The target was subunit VIb of cytochrome c oxidase from Agaricomycetes.

Target sequence: MGWFSSSKPQQPDAASRSDRQKCWDSRDAYFKCLDAAGILTPGEETGARCKAENEVYEQNCAKSWIDYFNKRRVLAEQQKSVLIQADNQRHSARK

Starting antibody Fv, with VH and VL each numbered sequentially: VH: QITLKESGPTLVKPTQTLTLTCTVSGFSLTSNDVNWIRQPPGKALEWLGVIEGSGSTDYNAAFMSRLTITKDNSKNQVVLTMNNMDPVDTATYYCARSLPTPFSEAFDYWGQGTLVTVSS VL: DIQMTQSPSSLSASVGDRVTITCKASQDISQFLAWYQQKPGKAPKLLIYDGVIRATGVPDRFSGSGYGTDFTFTISSLQPEDIATYFCQQYYGLTLTFGQGTKLEIK

Modelled complex:
């Protein structure tokens, strides 16, 4: 019990662009796999779909970074939809 | 309050070495990355390179042979040294801080820039 | 190196107009793109990062969209103070690169 509790959040390694790039590349591979499967939300994949990509992503990125990127994926897609809809409405209103 | 300011000569003759200093305030050079970017008149911005909090550097391959970035953490100074200047190197030179997060390499703070003219 | 092709190179618009500027990357850069504003004689200012996220303190008339290779920057209702050059920057590659900029004028 005692000291077996959860690990502390990892601080970002601000000193290494190379480590950030490895994390980003593996994130991108996982997200591209999700895109091909038509899955927006990370973790909603079924079976072994994108498992290899997710494992590399989790190996290369700290947990807090993964949480951020996963949330940003969903938010970014929502913002794209809002911006596209606003643009369509504005073009229609100007006619 | 985060600031960056470039200083150094405004006129350099061809073949001479340019030395520019970026003086920073409001953040630590040991935990932040500082970049050098230039903009020739009427042309696109060009990233020259970065010095990371650790002191590690990365350079744009196009400038790598004549470019050195160093820093003094205690003086809050980042120094660009560029050898063998040519009239095509005439540009406004900026220093800029990388956004200090693992999820972006955008530049959140820029210096005002300094125009360097290279002419004989 | 990843090349960023920005269009148009310049444009004129009236106050209240919707303005759209695009960047195209020479390869897939995911969402790793930023947009900047630079007024004459002033430092560049970060407006948008991760393709779509507005930086703190940036008015909501500024927005970004896109993923992969094609990115769009929009000013929904142009204001007089928006006269500037706007440019994109990718940060997927280890060498960071910029679009050539779009000079925006009020007619």
């Amino acid at each position: 019990m005692g000291w077996f509790s959860s690990s502390k959040p990892q601080q970002p390694d601000a000193a290494s662009r190379s480590d950030r790039q490895k994390c980003w590349d593996s994130r991108d591979a996982y997200f591209k796999c999700l895109d091909a499967a038509g899955i927006l939300t990370p973790g909603e994949e079924t079976g072994a779909r994108c498992k290899a990509e997710n494992e590399v992503y989790e190996q290369n990125c700290a947990k807090s970074w993964i949480d951020y990127f996963n949330k940003r994926r969903v938010l970014a897609e929502q913002q794209k939809s809002v911006l596209i809809q606003a643009d369509n409405q504005r073009h229609s209103a100007r006619k | 309050q985060i600031t960056l300011k470039e200083s150094g000569p405004t006129l350099v003759k061809p073949t001479q070495t340019l030395t520019l200093t970026c003086t920073v305030s409001g953040f630590s050079l040991t935990s932040n990355d500082v970049n050098w970017i230039r903009q020739p008149p009427g042309k696109a911005l060009e990233w020259l390179g970065v010095i990371e909090g650790s002191g590690s550097t990365d350079y744009n391959a196009a400038f790598m042979s004549r470019l050195t970035i160093t820093k003094d953490n205690s003086k809050n100074q980042v120094v660009l040294t560029m050898n063998n200047m040519d009239p095509v190197d005439t540009a406004t030179y900026y220093c800029a801080r990388s956004l200090p997060t693992p999820f972006s390499e955008a530049f959140d703070y820029w210096g005002q820039g300094t125009l360097v003219t290279v002419s004989s | 190196d990843i090349q960023m092709t920005q269009s148009p190179s310049s444009l004129s618009a009236s106050v209240g107009d919707r303005v759209t500027i695009t960047c195209k990357a020479s390869q897939d850069i995911s969402q790793f793109l930023a947009w900047y504003q630079q007024k004459p004689g002033k430092a560049p200012k970060l407006l948008i990062y991760d393709g779509v996220i507005r930086a703190t303190g940036v008015p909501d008339r500024f927005s970004g969209s896109g993923y992969g290779t094609d990115f769009t920057f929009t000013i929904s209702s142009l204001q007089p103070e928006d006269i500037a050059t706007y440019f994109c920057q990718q940060y997927y590659g280890l060498t960071l690169t910029f679009g050539q900029g779009t000079k925006l004028e009020i007619k």

All structures and binding effects described here were predicted, not measured.

## Mutant 1: VH D58Y

VH Asp58 formed a salt bridge with target Arg17. With D58Y in place, predicted binding fell. The mutant could not be placed reliably on the target, but losing the charge pair was a plausible cause.

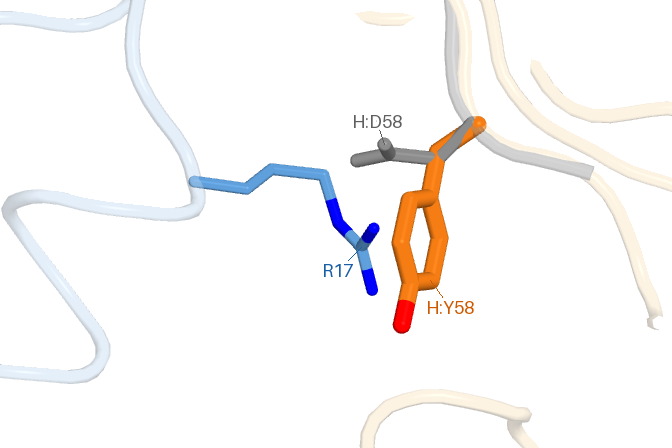
VH D58Y overlaid on the earlier pose near Arg17, with the old side chain gray, the new one orange and target residues blue. Only one of the repeated predictions is pictured each time, with dashes for its possible hydrogen bonds; some don't hold up in repeat predictions, and the text doesn't count them.

## Mutant 2: VH E105D + VL L94D

VH Glu105 lay against target Arg17 and paired with both Arg17 and Arg20. VL Leu94 touched target Gln21 and made a backbone hydrogen bond to Arg17. E105D+L94D seemed to leave predicted affinity about where it was, and was not kept. The salt bridges and hydrogen bond survived while the packing went, suggesting that the polar contacts mattered more.

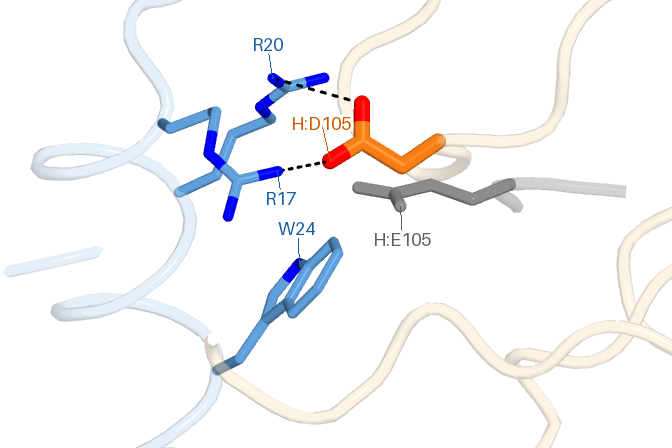
VH E105D beside target Arg17, Arg20 and Trp24.

## Mutant 3: VH E52K + VL S30K

VH Glu52 rested against target Ser16 and Arg17, hydrogen bonding to the latter's backbone, while VL Ser30 hydrogen bonded to target Arg27. After E52K+S30K, the binder was predicted to hold on more loosely than the running best. No trustworthy pose emerged, though either lysine could have been repelled by the nearby arginines.

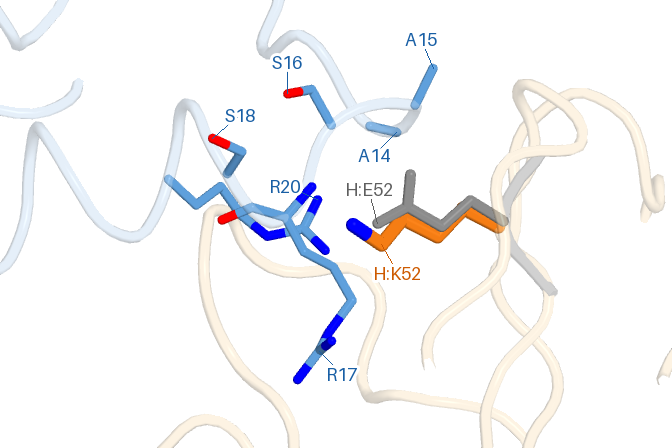
VH E52K overlaid on the earlier pose, near target Ser16, Arg17 and Arg20.

## Mutant 4: VH E105F + VL Q31E

VH Glu105 paired with target Arg17 and Arg20, whereas VL Gln31 only grazed target Arg27 and Arg72. With E105F+Q31E in place, computed binding dropped. The geometry was uncertain and the mutations were not separated, but phenylalanine's inability to form salt bridges made it the likelier cause.

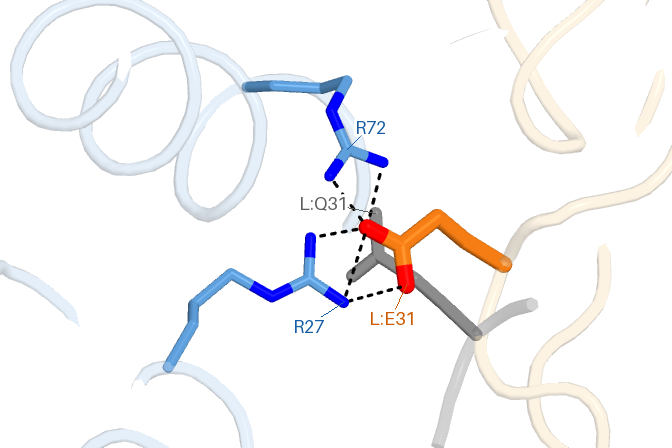
VL Q31E with target Arg27 and Arg72.

## Mutant 5: VH F103I + VL V52I

VH Phe103 sat against target Tyr68 and Phe69, and VL Val52 hardly reached target Gln79. F103I+V52I appeared to leave predicted affinity higher, and this mutant replaced the start as the running best.

VH Ile103 kept both aromatic partners. VL Ile52 now leaned on target Arg72, and VL Asp50 and Ile53 gained contact with target Tyr68. Closer packing of CDR-L2 probably helped, although neither mutation could be credited alone.

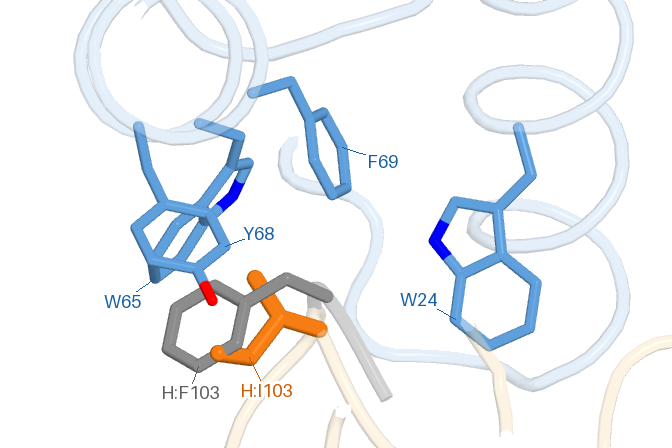
VH F103I among target Trp24, Trp65, Tyr68 and Phe69.

## Mutant 6: VH V50W+T101W

VH Val50 packed against target Arg17, and VH Thr101 brushed target Arg20. After V50W+T101W, the modelled hold was far looser than that of the running best. There was no dependable structure to inspect, but one or both bulky indoles may have crowded the arginine site.

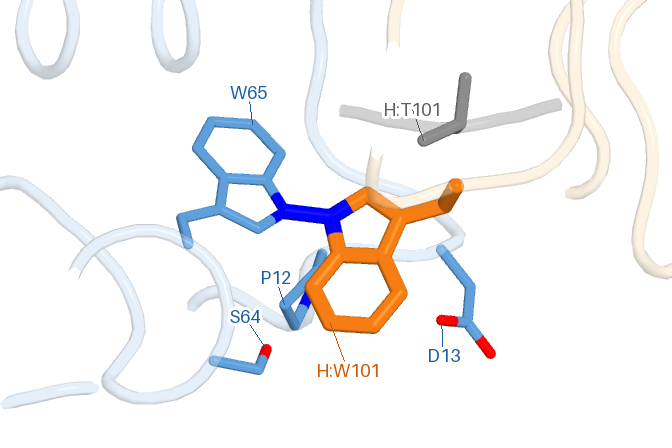
VH T101W near target Pro12, Asp13, Ser64 and Trp65.

## Mutant 7: VL I52A

VL Ile52, in CDR-L2, rested on target Arg72. With I52A in place, predicted binding fell sharply. The pose was unresolved, but alanine was probably too short to supply the nonpolar surface that an arginine's long side chain can lie against.

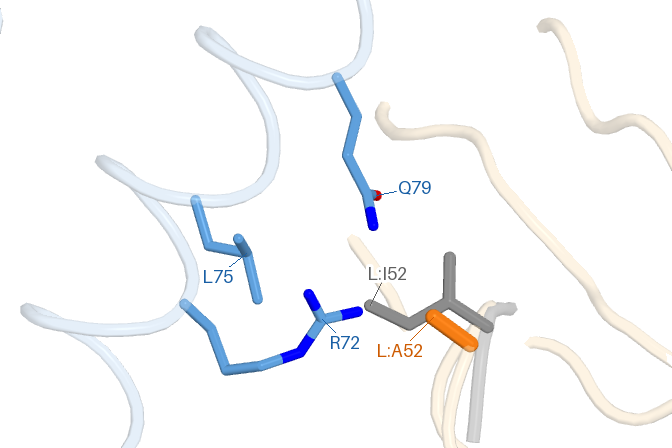
VL I52A beside target Arg72, Leu75 and Gln79.

## Mutant 8: VH D33E + VL L94K

In the running best, VH Asp33 formed a salt bridge with target Arg20, and the VL Leu94 backbone hydrogen bonded to target Arg17. D33E+L94K seemed to leave computed affinity higher, so both were carried forward.

Both interactions persisted. VH Glu105 gained packing against target Arg20, VL Ile52 reached target Gln79 and VL Tyr92 hydrogen bonded to target Asp25, while VL Tyr67 lost target Ala76. The longer acid may have let the interface settle better, but its share could not be separated from the lysine's.

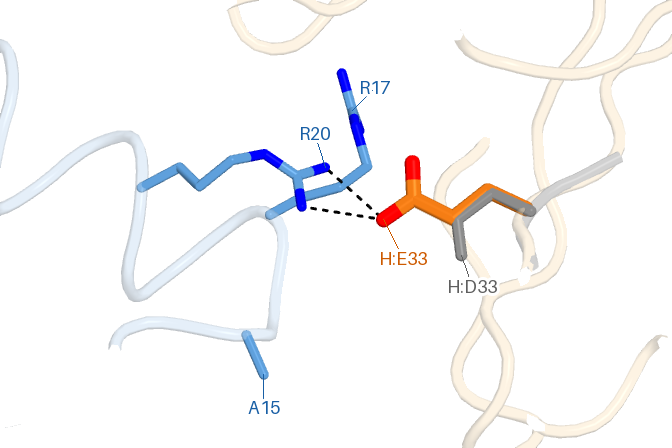
VH D33E with target Ala15, Arg17 and Arg20.

## Mutant 9: VH E105G

VH Glu105, in CDR-H3, now touched target Arg17, Arg20 and Trp24, with salt bridges to both arginines. After E105G, the binder was expected to grip more loosely than the running best. Glycine made no lasting contact, and VL Tyr91 lost target Trp24, although VH Asp58 gained packing against Arg17. This single mutation supported the case for an acid at VH 105.

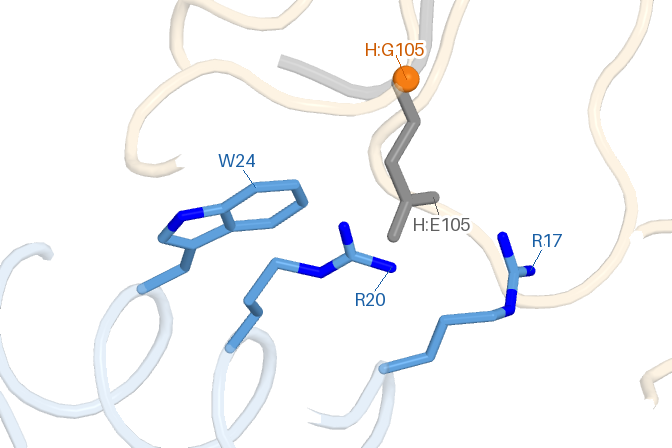
VH E105G beside target Arg17, Arg20 and Trp24.

## Mutant 10: VL Q31P

VL Gln31, in CDR-L1, by now hydrogen bonded to target Arg27 and lay against Arg27 and Arg72. With Q31P in place, predicted binding rose, giving a new running best.

The pose shifted, and the proline settled against target Phe69. VL Tyr67 met target Arg72, and VL Ser30 now used its backbone to bond to Arg27. The backbone hydrogen bond of VH Pro102 moved from target Trp24 to Arg20, and VH Glu105 lost Trp24. A nonpolar residue facing an aromatic ring plausibly suited this site, though the gain may have come from the wider rearrangement.

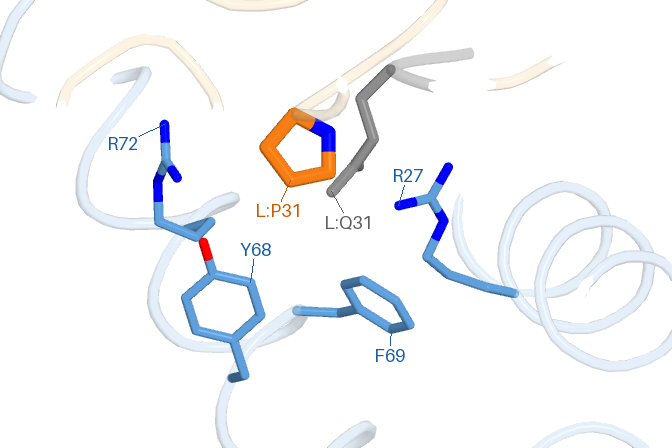
VL Q31P among target Arg27, Tyr68, Phe69 and Arg72.

## Mutant 11: VH S56D + VL P31I

VH Ser56 had no stable target partner, and VL Pro31 touched target Phe69. S56D+P31I appeared to leave modelled affinity roughly unchanged, so the running best stood. VH Asp56 found no partner either. In a shifted pose, VL Ile31 reached target Tyr68, Phe69 and Arg72, but VL Tyr67 and Tyr92 lost packing against target Arg72 and Trp24, respectively. These changes may have cancelled out, and proline itself did not look essential.

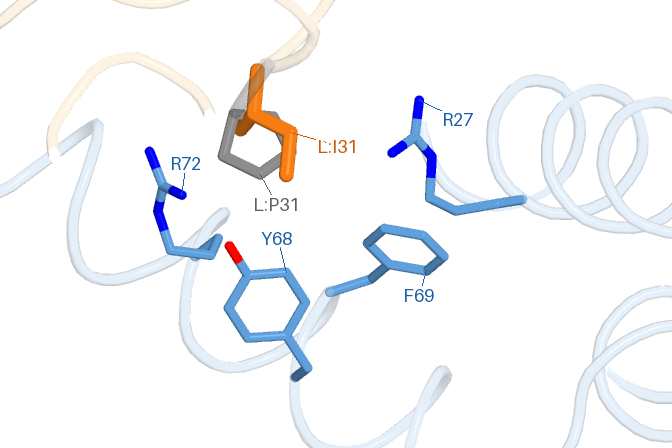
VL P31I among target Arg27, Tyr68, Phe69 and Arg72.

## Mutant 12: VL Y49E

The framework residue VL Tyr49 made no consistent target contact. After Y49E, the binder was predicted to hold on about as tightly as the running best, which was retained. VL Glu49 and Asp50 both formed salt bridges with target Lys8, while VH Ile103 lost target Tyr68. The new charge pairs perhaps only repaid the cost of shedding water and losing that packing.

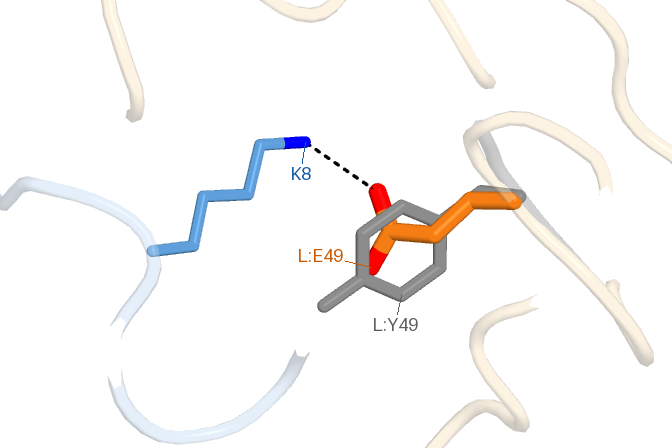
VL Y49E near target Lys8, with the previous binder overlaid on the new pose.

## Mutant 13: VL Y92F+G93D

In CDR-L3, VL Tyr92 lay against target Trp24 and hydrogen bonded to target Asp28, while VL Gly93 skimmed target Arg17 and Gln21. With Y92F+G93D in place, computed binding fell steeply. No convincing pose was found. The missing hydroxyl, a new acid near target Asp25 and Asp28, or the loss of glycine's flexibility could each have contributed.

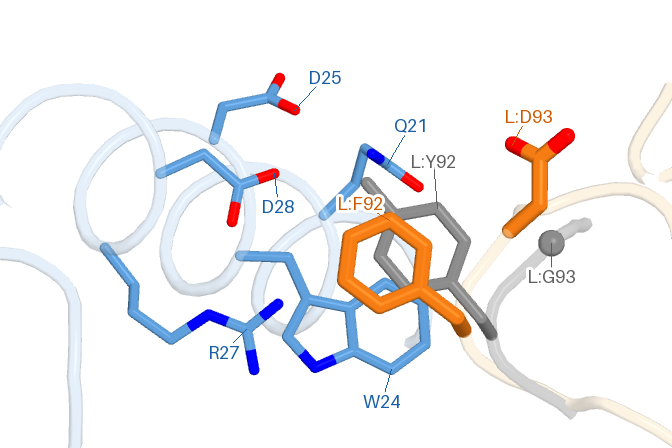
VL Y92F+G93D with target Gln21, Trp24, Asp25, Arg27 and Asp28.

## Mutant 14: VH E52L+P102T

VH Glu52 touched target Arg17 and hydrogen bonded to its backbone. VH Pro102 rested on target Trp65 and bonded through its own backbone to target Arg20. E52L+P102T seemed to leave predicted affinity lower. The pose moved, with the leucine against target Ala15, Ser16 and Arg17 and the threonine still on Trp65. Both hydrogen bonds were gone, and new contacts elsewhere apparently did not compensate.

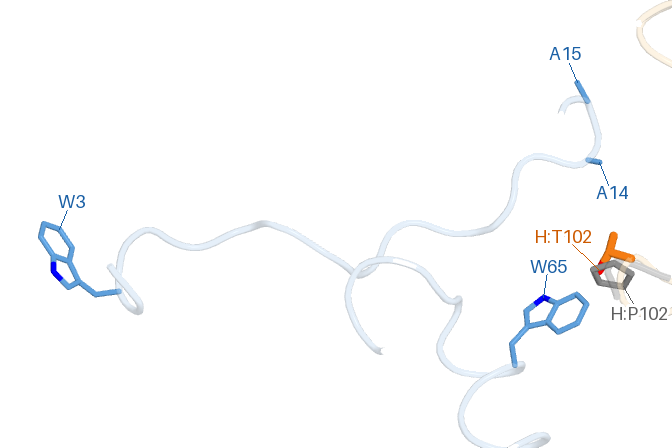
VH P102T near target Trp3, Ala14, Ala15 and Trp65.

## Mutant 15: VL F32Y

VL Phe32 nestled against target Trp24 and Phe69. After F32Y, the modelled grip was far looser than that of the running best. Tyrosine kept Trp24 and hydrogen bonded to target Arg27, but left Phe69. VL Pro31 also lost Phe69, VL Tyr67 lost target Arg72, and VH Pro102 lost its bond to target Arg20. Accommodating one hydroxyl probably disrupted the surrounding packing.

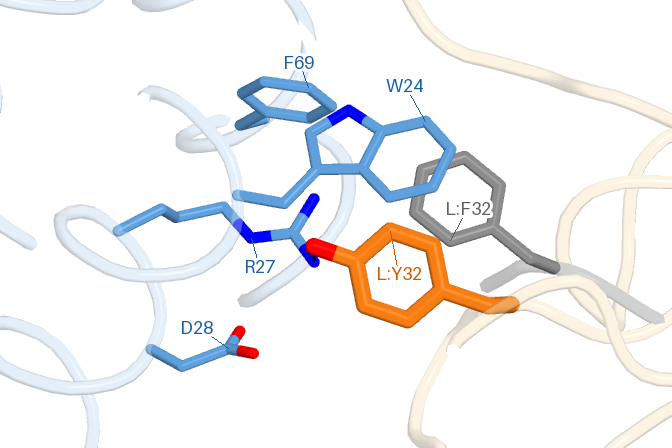
VL F32Y among target Trp24, Arg27, Asp28 and Phe69.

## Mutant 16: VH P102V+E105R

VH Pro102 contacted target Trp65 and Arg20, and VH Glu105 paired with target Arg17 and Arg20. With P102V+E105R in place, predicted binding dropped heavily. Valine kept Trp65 but lacked the backbone bond to Arg20, and the new arginine sat close to both target arginines. Turning attraction into repulsion was the likely main cost, although the valine may have added to it.

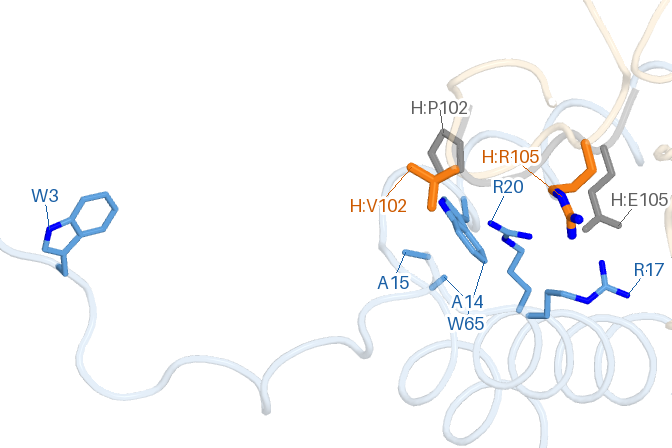
VH P102V+E105R near target Arg17, Arg20 and Trp65.

## Mutant 17: VH I103L

VH Ile103 packed against target Trp65 and Tyr68. I103L appeared to leave expected affinity about where it was, and isoleucine stayed. Leucine kept both partners and added target Phe69, suggesting that this aromatic patch accepted either aliphatic shape.

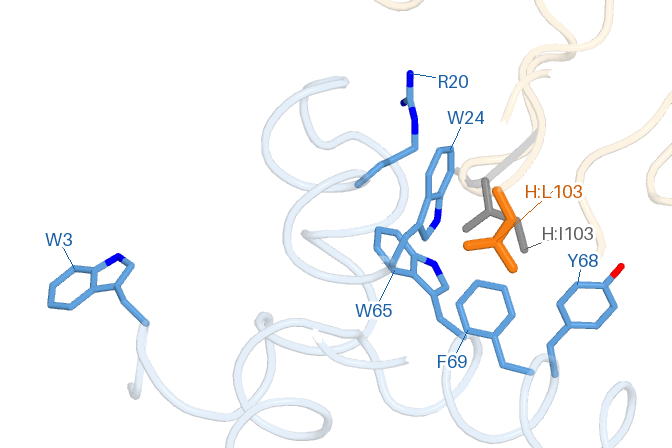
VH I103L among target Trp24, Trp65, Tyr68 and Phe69.

## The overall best and what the predictions favored

Mutant 10 was the overall best, carrying VH D33E+F103I and VL Q31P+V52I+L94K. Its predicted binding was far better than the start's, with moderate confidence in the modelled interface.

Final sequence: VH: QITLKESGPTLVKPTQTLTLTCTVSGFSLTSNEVNWIRQPPGKALEWLGVIEGSGSTDYNAAFMSRLTITKDNSKNQVVLTMNNMDPVDTATYYCARSLPTPISEAFDYWGQGTLVTVSS VL: DIQMTQSPSSLSASVGDRVTITCKASQDISPFLAWYQQKPGKAPKLLIYDGIIRATGVPDRFSGSGYGTDFTFTISSLQPEDIATYFCQQYYGKTLTFGQGTKLEIK

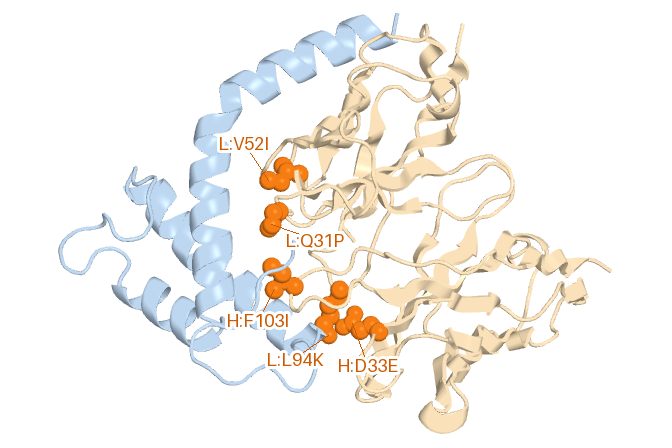
The final complex, with the target pale blue, the binder pale orange and side chains that differ from the start as orange spheres.

The predictions favored an acidic VH cluster around target Arg17 and Arg20: Asp58 paired with the first, Glu33 with the second and Glu105 with both, while Glu52 bonded to the Arg17 backbone. Aspartate seemed acceptable at VH 105, but every mutant that removed one of these charges fared worse.

Against target Trp24, Trp65, Tyr68 and Phe69, they favored nonpolar side chains: proline at VH 102, isoleucine or leucine at VH 103, proline or possibly isoleucine at VL 31, and phenylalanine at VL 32. VL Ile52 against target Arg72 and VL Tyr92 against target Trp24 and Asp28 rounded out the site, although VH 52, VH 102 and VL 92 were only ever changed alongside another position.

The predictions argued against positive charge beside the target's arginines, a hydroxyl on VL Phe32, alanine at VL 52, and the pairs VH V50W+T101W and VL Y92F+G93D. New polar contacts brought no predicted benefit at VL 32 or VL 49, where they came at the expense of existing packing on the target's aromatic rings.